# Design review: a minibinder for an antibiotic biosynthesis monooxygenase

The target is an antibiotic biosynthesis monooxygenase from Actinomycetes.

Target sequence: MYVCVNRIRVIGSTEEYERVYREGSDFMATLPGHVRHKLLRSQREPAVYFSVAEWTDAESYRRMCEVPKVREIFDQVSDIIELENHECLIAYQGE

Starting minibinder: SALEELKEELEEGVEAIEEFMEEHHHILTARQEELLTEASDALRRQVLQTKKMMQYTIEGDAEGFAKSFEKFLAAEEEYKELLEALAQ

This is the structural model for those sequences.
């Protein structure tokens, strides 16, 4: 299991960011190796989000990153977000 | 470089607004906090576009630079409007 965690600060319309996130995640859900995704609103930091996306393996994640439509969708908000990307393996999973 | 100095000045402005909000959260109205947040966000968008212009200069991408400059100017106009609203 390969987990991509992004911290996103939105420095523009949060409604637009959430709309584009839904569009992008719906498209990514059609790609091989996608497991699930969640967009989390921070309750502590205004306009901060965490995206948690699960892929079966690093290869399926890398293939998704190479699909031009993924970039096209997220380019819609590239000027209104500050993004910190973390690619992770699961170190521990409880029940 | 002039872009690096501009970026640093804008970053100082972001810090000043966010520190002001932190120090005065107990006396600011909800409207004032909204406007200050939007002003900080506008400055952060100017920082973002300045970084893009710096990168496009390295790459020699004049079209990218011009588009980023237009977005920089749009964010600047928004910032000015927000300051005017705060002065009401």
């Amino acid at each position: 299991m390969y987990v991509c965690v992004n911290r996103i600060r939105v420095i523009g319309s949060t409604e637009e960011y959430e709309r584009v996130y839904r569009e992008g995640s719906d498209f990514m859900a059609t790609l091989p190796g996608h497991v699930r995704h969640k967009l989390l609103r921070s309750q502590r930091e205004p306009a901060v989000y965490f995206s948690v996306a699960e892929w079966t393996d690093a290869e399926s994640y890398r293939r998704m990153c190479e699909v031009p439509k993924v970039r096209e969708i997220f380019d819609q908000v590239s000027d209104i977000i500050e993004l910190e990307n973390h690619e992770c393996l699961i170190a521990y999973q409880g029940e | 470089s002039a872009l690096e100095e501009l970026k640093e000045e804008l970053e100082e402005g972001v810090e000043a607004i966010e520190e002001f909000m932190e120090e005065h959260h107990h006396i600011l109205t909800a409207r004032q906090e909204e406007l200050l947040t939007e002003a900080s966000d506008a400055l952060r968008r100017q920082v973002l576009q300045t970084k893009k212009m710096m990168q496009y200069t390295i790459e020699g991408d004049a079209e990218g630079f011009a588009k980023s400059f237009e977005k920089f100017l749009a964010a600047e106009e928004e910032y000015k409007e927000l300051l005017e609203a705060l002065a009401q």

All structures and binding outcomes here are computed predictions, and none has been measured in an experiment.

## Helix 2 and the target loops at D79 and I11

The first variant makes Q49->A in the binder's helix 2, where the glutamine hydrogen bonds to target D79. The substitution is predicted to be harmful relative to the starting design. The binder can no longer be placed reliably on the target, perhaps because alanine is too short to reach the D79 loop.

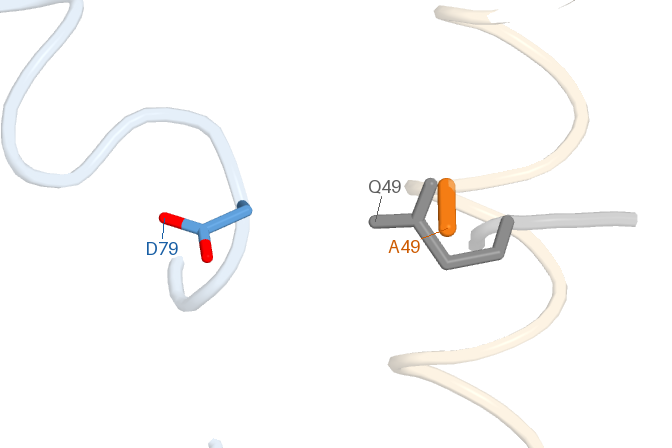
Binder Q49->A near target D79, with the old side chain in gray, the new one in orange and the target in blue. Here and below, any dashes link polar atoms that lie close in one sampled model; the text goes by what most predictions agree on, which may be fewer bonds.

Q49->H replaces the same hydrogen bond partner of target D79 with histidine. This is expected to reduce affinity sharply, and again no dependable bound structure emerges. Histidine can form hydrogen bonds, but its rigid ring may fit poorly where glutamine can bend.

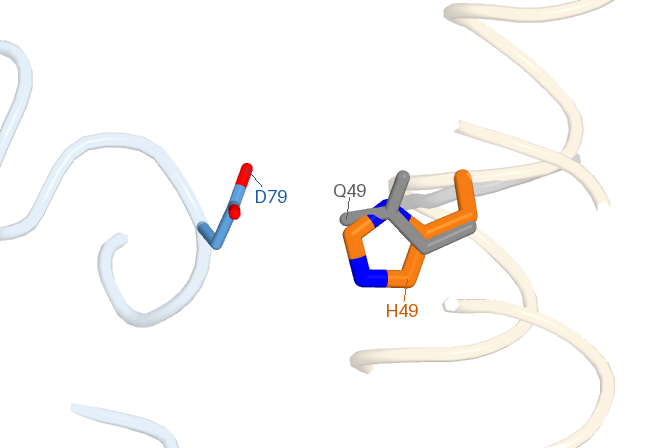
Binder Q49->H beside target D79.

R44->E reverses the charge of a helix 2 arginine that forms a salt bridge with target E82 and rests against target I11 and the similarly charged R9. The change is predicted to be very harmful. The binding mode becomes uncertain, and a likely cause is that glutamate repels target E82.

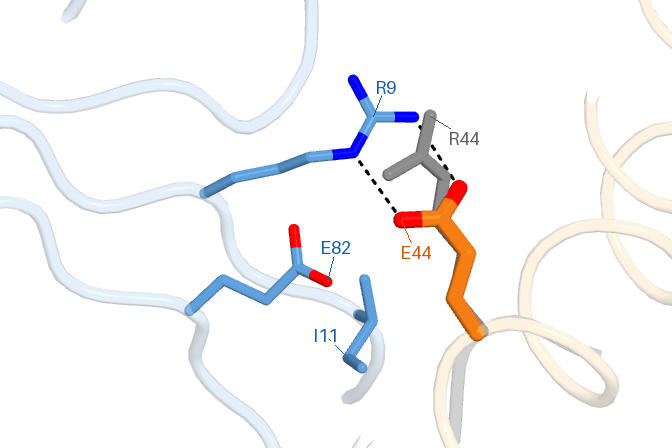
Binder R44->E with target R9, I11 and E82.

The next variant combines E18->R and R45->M. Binder E18, in helix 1, has no lasting contact with the target, while R45 lies against target I11 and hydrogen bonds to its backbone. A large loss of affinity is expected, with no trustworthy placement of the binder. Methionine's inability to donate that hydrogen bond is a plausible cause, but neither substitution is tested alone.

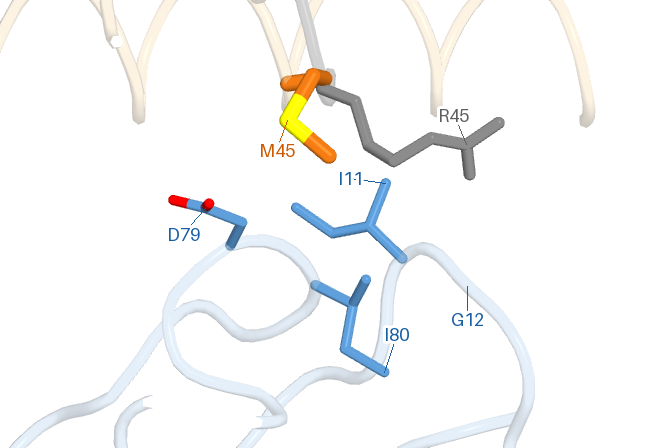
Binder R45->M with target I11, G12, D79 and I80.

D41->N turns a helix 2 aspartate that touches target I11 into its neutral amide. It is predicted to be helpful, and this variant becomes the best design so far. Binder N41 still touches target I11, so that contact does not explain the gain. Removing a negative charge may suit a site rich in acidic residues.

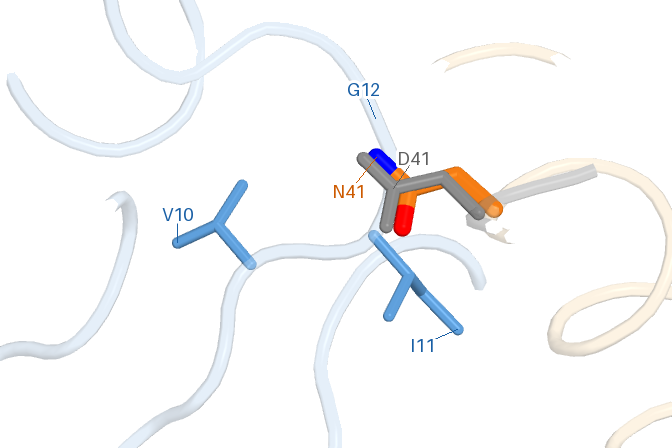
Binder D41->N with target V10, I11 and G12.

## The middle of helix 2, facing target E82 and D79

With N41 carried forward, R44->K puts lysine in place of the arginine that pairs with target E82 and touches target R9 and I11. Affinity is expected to fall steeply. The lysine remains against I11 and near the positive R9, but makes no salt bridge with E82. It seems to keep the repulsion while losing the compensating attraction.

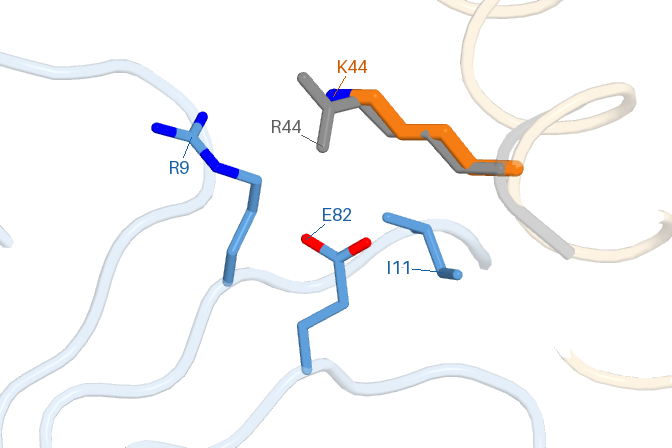
Binder R44->K among target R9, I11 and E82.

R44->W exchanges the same partner of target E82 for a large aromatic residue. The prediction is that this is very harmful. The complex is too uncertain for contacts to be read, though tryptophan cannot form the salt bridge and may also crowd the site.

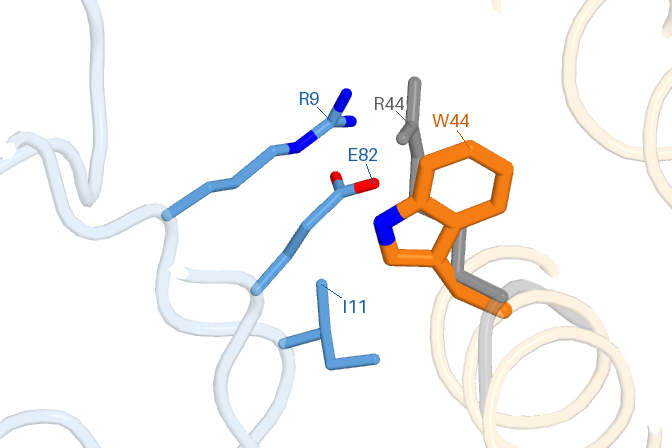
Binder R44->W with target R9, I11 and E82.

Q49->L and A85->E come together. Binder Q49 hydrogen bonds to target D79, and A85, in helix 3, makes no consistent contact. The pair is expected to enhance affinity, and both join N41 in the best design so far.

Binder L49 now sits against target D79, while E85 stays out of the interface. Elsewhere, binder R45 gains contact with target I80, R44 no longer rests on target R9, and K71 stops packing against target D79 but keeps its salt bridge. Leucine may fill the space better than alanine or histidine, making the hydrogen bond dispensable, although a contribution from E85 cannot be excluded.

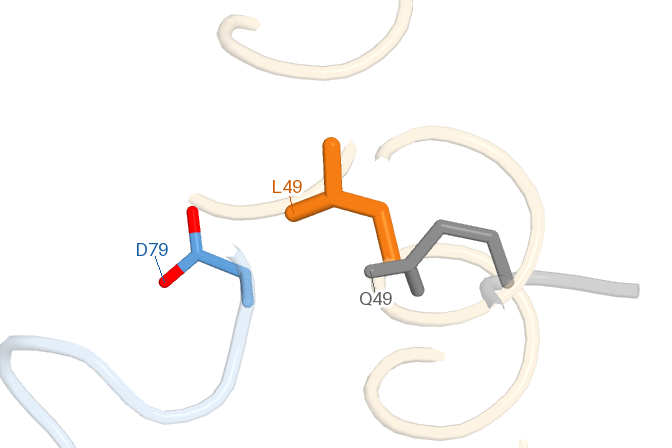
Binder Q49->L next to target D79.

Another variant pairs R44->E with L48->Y. Binder R44 contacts target I11 and bridges to target E82, and L48 leans on target D79. Together the substitutions are predicted to be highly damaging, and they leave no credible bound arrangement. The charge reversal, already harmful alone in the predictions, could be enough to explain this, so the tyrosine's effect is unknown.

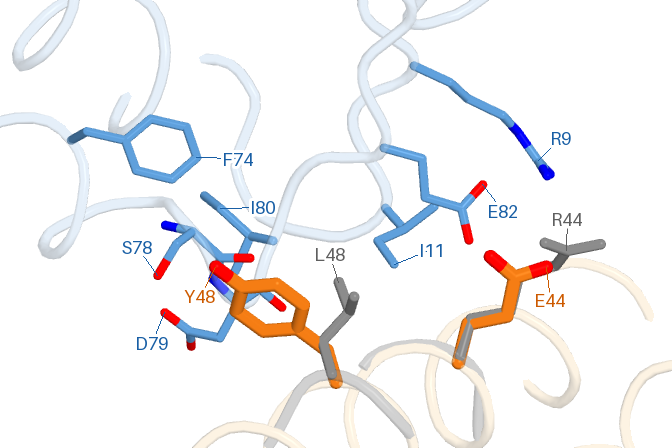
Binder R44->E and L48->Y, laid onto the earlier design's pose, with target R9, I11, S78, D79 and E82 among the residues drawn.

## Along helix 2, between target R71 and E82

E59->P alters a glutamate farther along helix 2 that forms a salt bridge with target R71. This is expected to reduce affinity greatly. Proline makes no persistent target contact, and binder R45 loses touch with target I80. Besides removing the charge pair, proline probably disturbs the helix, which could account for that distant change.

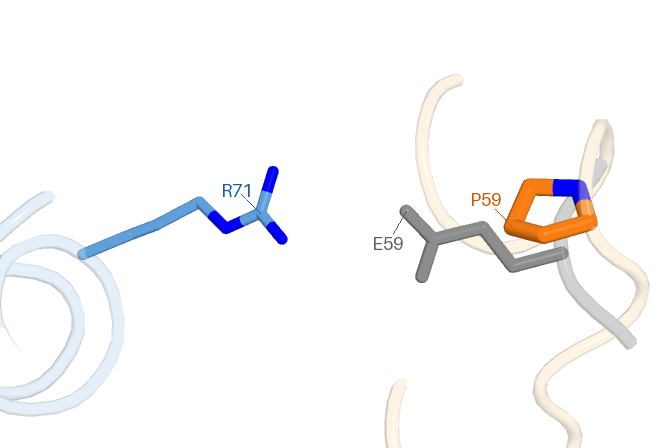
Binder E59->P with target R71.

R44->N shortens and neutralizes the residue that touches target I11 and pairs with target E82. It is predicted to be harmful, though less severely than the earlier substitutions here. Asparagine stays against I11 and hydrogen bonds to E82, which may partly make up for the missing salt bridge.

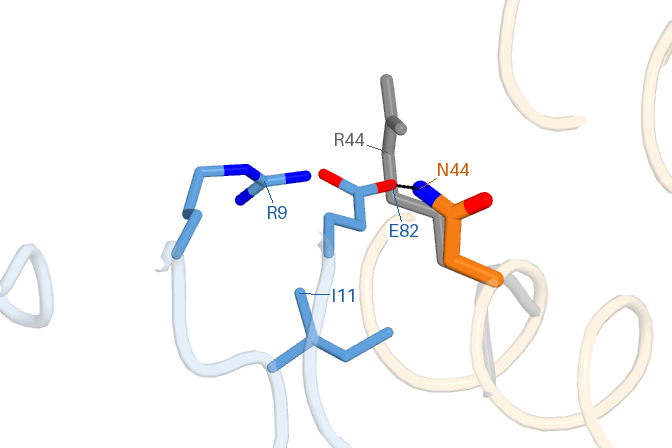
Binder R44->N near target R9, I11 and E82.

L48->F places an aromatic ring where leucine meets target D79. A large drop in predicted affinity follows. Phenylalanine contacts target S78 and D79, but binder L49 comes away from D79 and binder K52 loses its hydrogen bond to S78. The ring appears to take up room at its neighbors' expense.

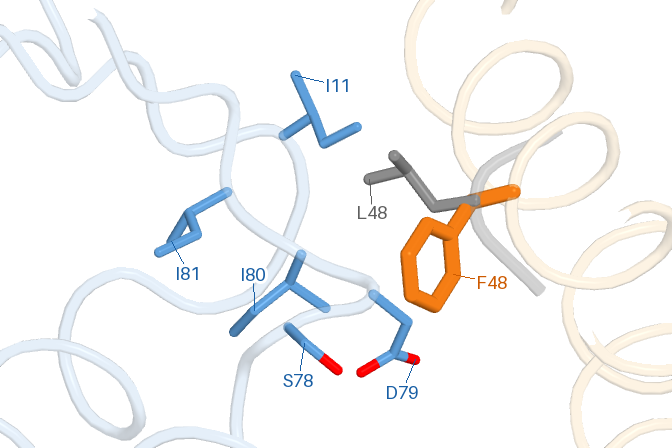
Binder L48->F with target I11, S78, D79, I80 and I81.

## Charge pairs and the binder's periphery

K71->R changes the binder's helix 3 lysine that forms a salt bridge with target D79. The substitution is predicted to be helpful and is carried forward with N41, L49 and E85. The arginine pairs with the same aspartate, so no new partner explains the gain. Its longer side chain and broad guanidinium group may meet the carboxylate at a better angle.

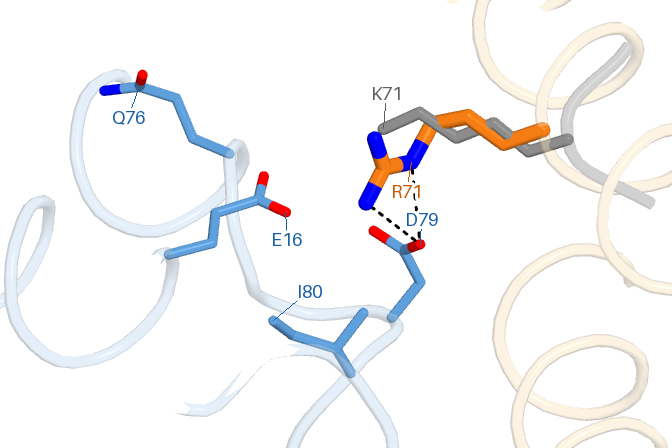
Binder K71->R with target E16, Q76, D79 and I80.

R44->K is now made in this updated design, where the arginine lies against target E82 in a salt bridge, still near target R9. Here it is predicted to be harmless but no improvement, and R44 stays. This lysine keeps both the packing and the salt bridge with E82. The contrast with the earlier lysine variant suggests that reaching E82 is what matters, and that lysine's ability to do so depends on the rest of the binder.

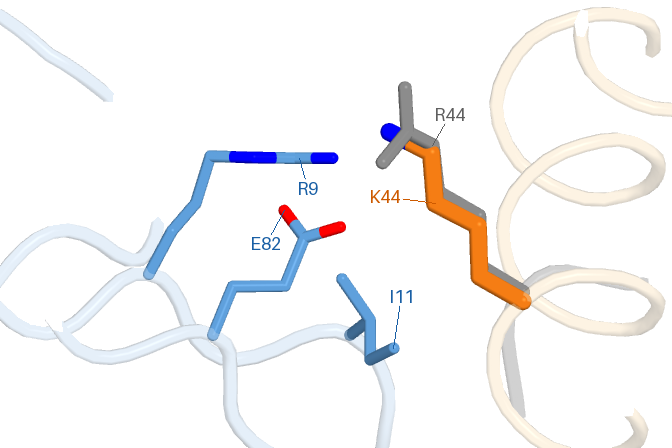
Binder R44->K shown with target R9, I11 and E82.

A2->E adds a charge at the start of helix 1, where alanine has no regular target contact. Expected affinity is essentially unchanged, and the substitution is not kept. Glutamate finds no partner either, presumably because it is too far from the target.

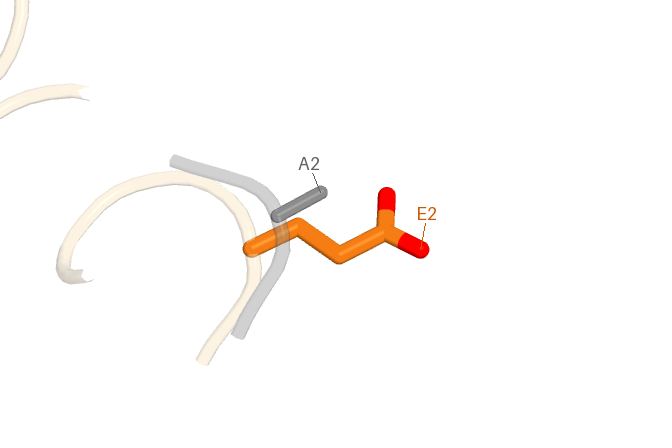
Binder A2->E, with no target residue close enough to be drawn.

E59->I replaces the binder's salt bridge partner for target R71 with a branched hydrophobic residue. This is expected to reduce affinity. Isoleucine does not engage the target, and binder K52 loses its packing against target D79. The milder penalty than with proline fits the idea that the salt bridge matters in itself and that proline adds a backbone cost.

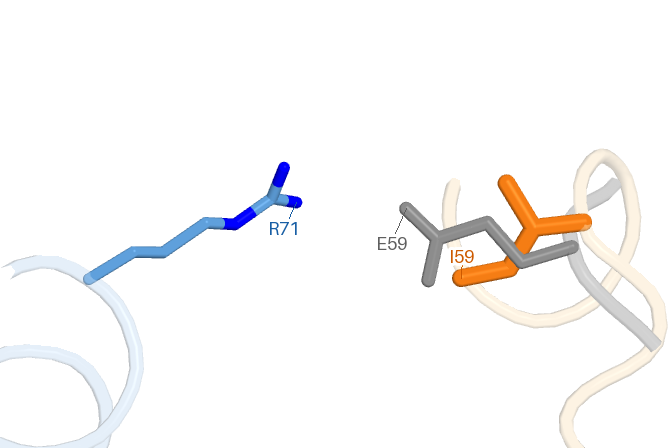
Binder E59->I with target R71.

R44->E and L48->E introduce acids where the binder pairs with target E82 and touches target D79, respectively. The combination is predicted to be very harmful. Binder E44 forms a salt bridge with target R9 but sits close to the negative E82, while E48 lies against target D79. Repulsion probably outweighs the new pairing, though the cost cannot be divided between the substitutions.

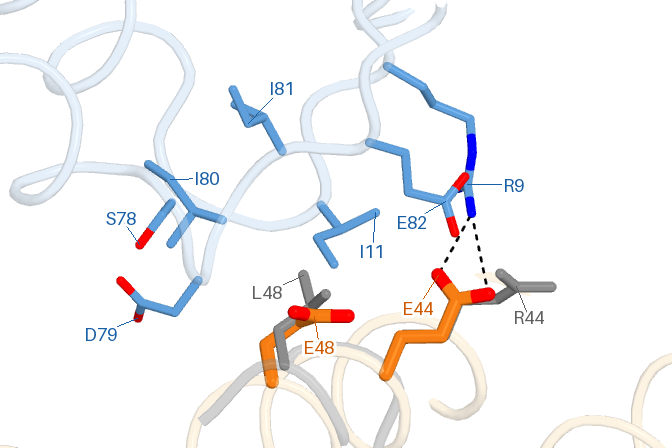
Binder R44->E and L48->E with target R9, I11 and S78 through E82.

A30->H changes a helix 2 alanine with no stable contact to the target. The predicted effect is neutral, so the best design so far keeps A30. Histidine also stays clear of the interface, which likely explains the tolerance.

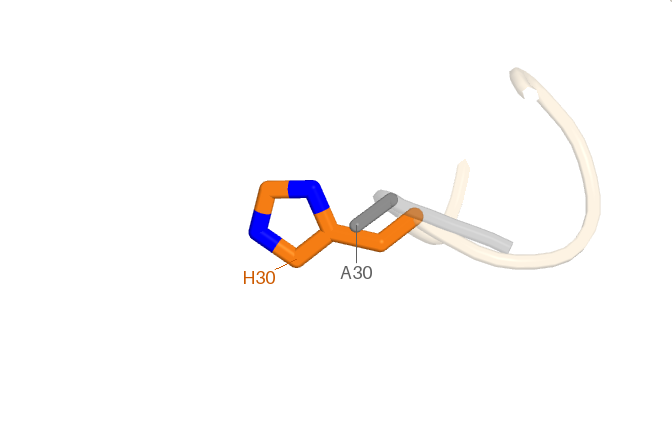
Binder A30->H, with no target residue near enough to appear.

K52->V is combined with E59->Q. Binder K52 hydrogen bonds to target S78 and the backbone of target D75, and lies against target D79 in a salt bridge, while E59 pairs with target R71. The variant is expected to bind much more weakly, and its position on the target is unresolved. Valine cannot reproduce lysine's polar contacts and glutamine lacks glutamate's charge, so either or both may be responsible.

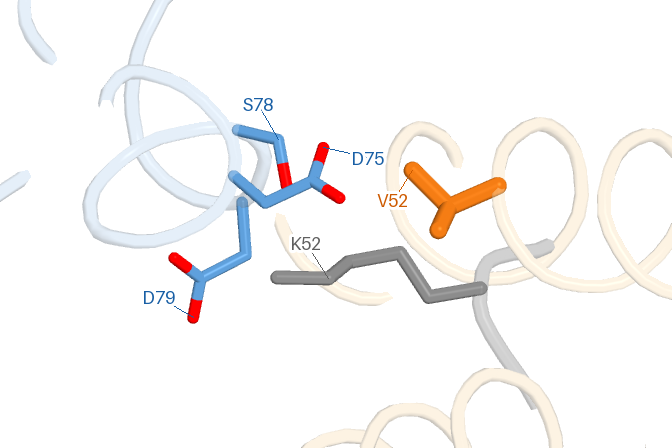
Binder K52->V with target D75, S78 and D79.

## The whole interface

The best design overall carries D41->N, Q49->L, K71->R and A85->E, and is predicted to bind far better than the starting design.

Final sequence: SALEELKEELEEGVEAIEEFMEEHHHILTARQEELLTEASNALRRQVLLTKKMMQYTIEGDAEGFAKSFERFLAAEEEYKELLEELAQ

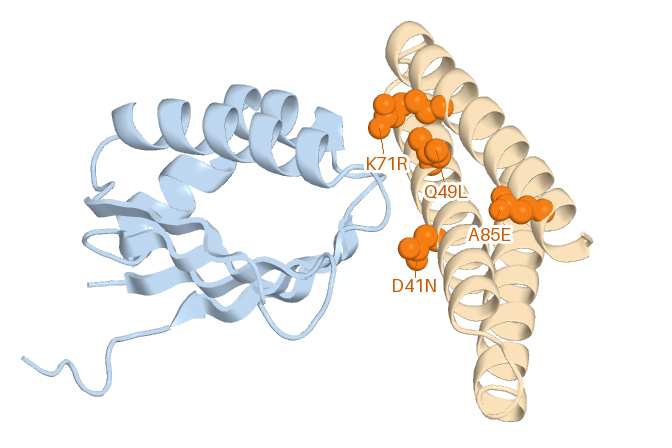
The final complex, with the target in pale blue, the binder in pale orange and the side chains that differ from the start as orange spheres.

The predictions favor a binder that presents positive side chains to the target's acidic D79 and E82, mostly from helix 2. Around target D79, they favor lysine at binder position 52, arginine over lysine at 71, and leucines at 48 and 49, although the evidence for K52 and L49 comes from paired substitutions. Binder position 44 does best with a positive side chain that reaches target E82, which arginine does consistently and lysine only in some settings.

Beside target I11, the predictions prefer neutral asparagine to aspartate at binder position 41, and in the final model it also hydrogen bonds to target R9. Binder R45 appears worth keeping for its hydrogen bond to the target I11 backbone and its contact with target I80. The place for an acid is binder position 59, where glutamate pairs with target R71. Positions 2 and 30 tolerate the substitutions tried.

On the binder, the predictions argue against acidic or uncharged residues at 44, aromatic bulk at 48, alanine or histidine at 49, and loss of the charge at 59, above all to proline.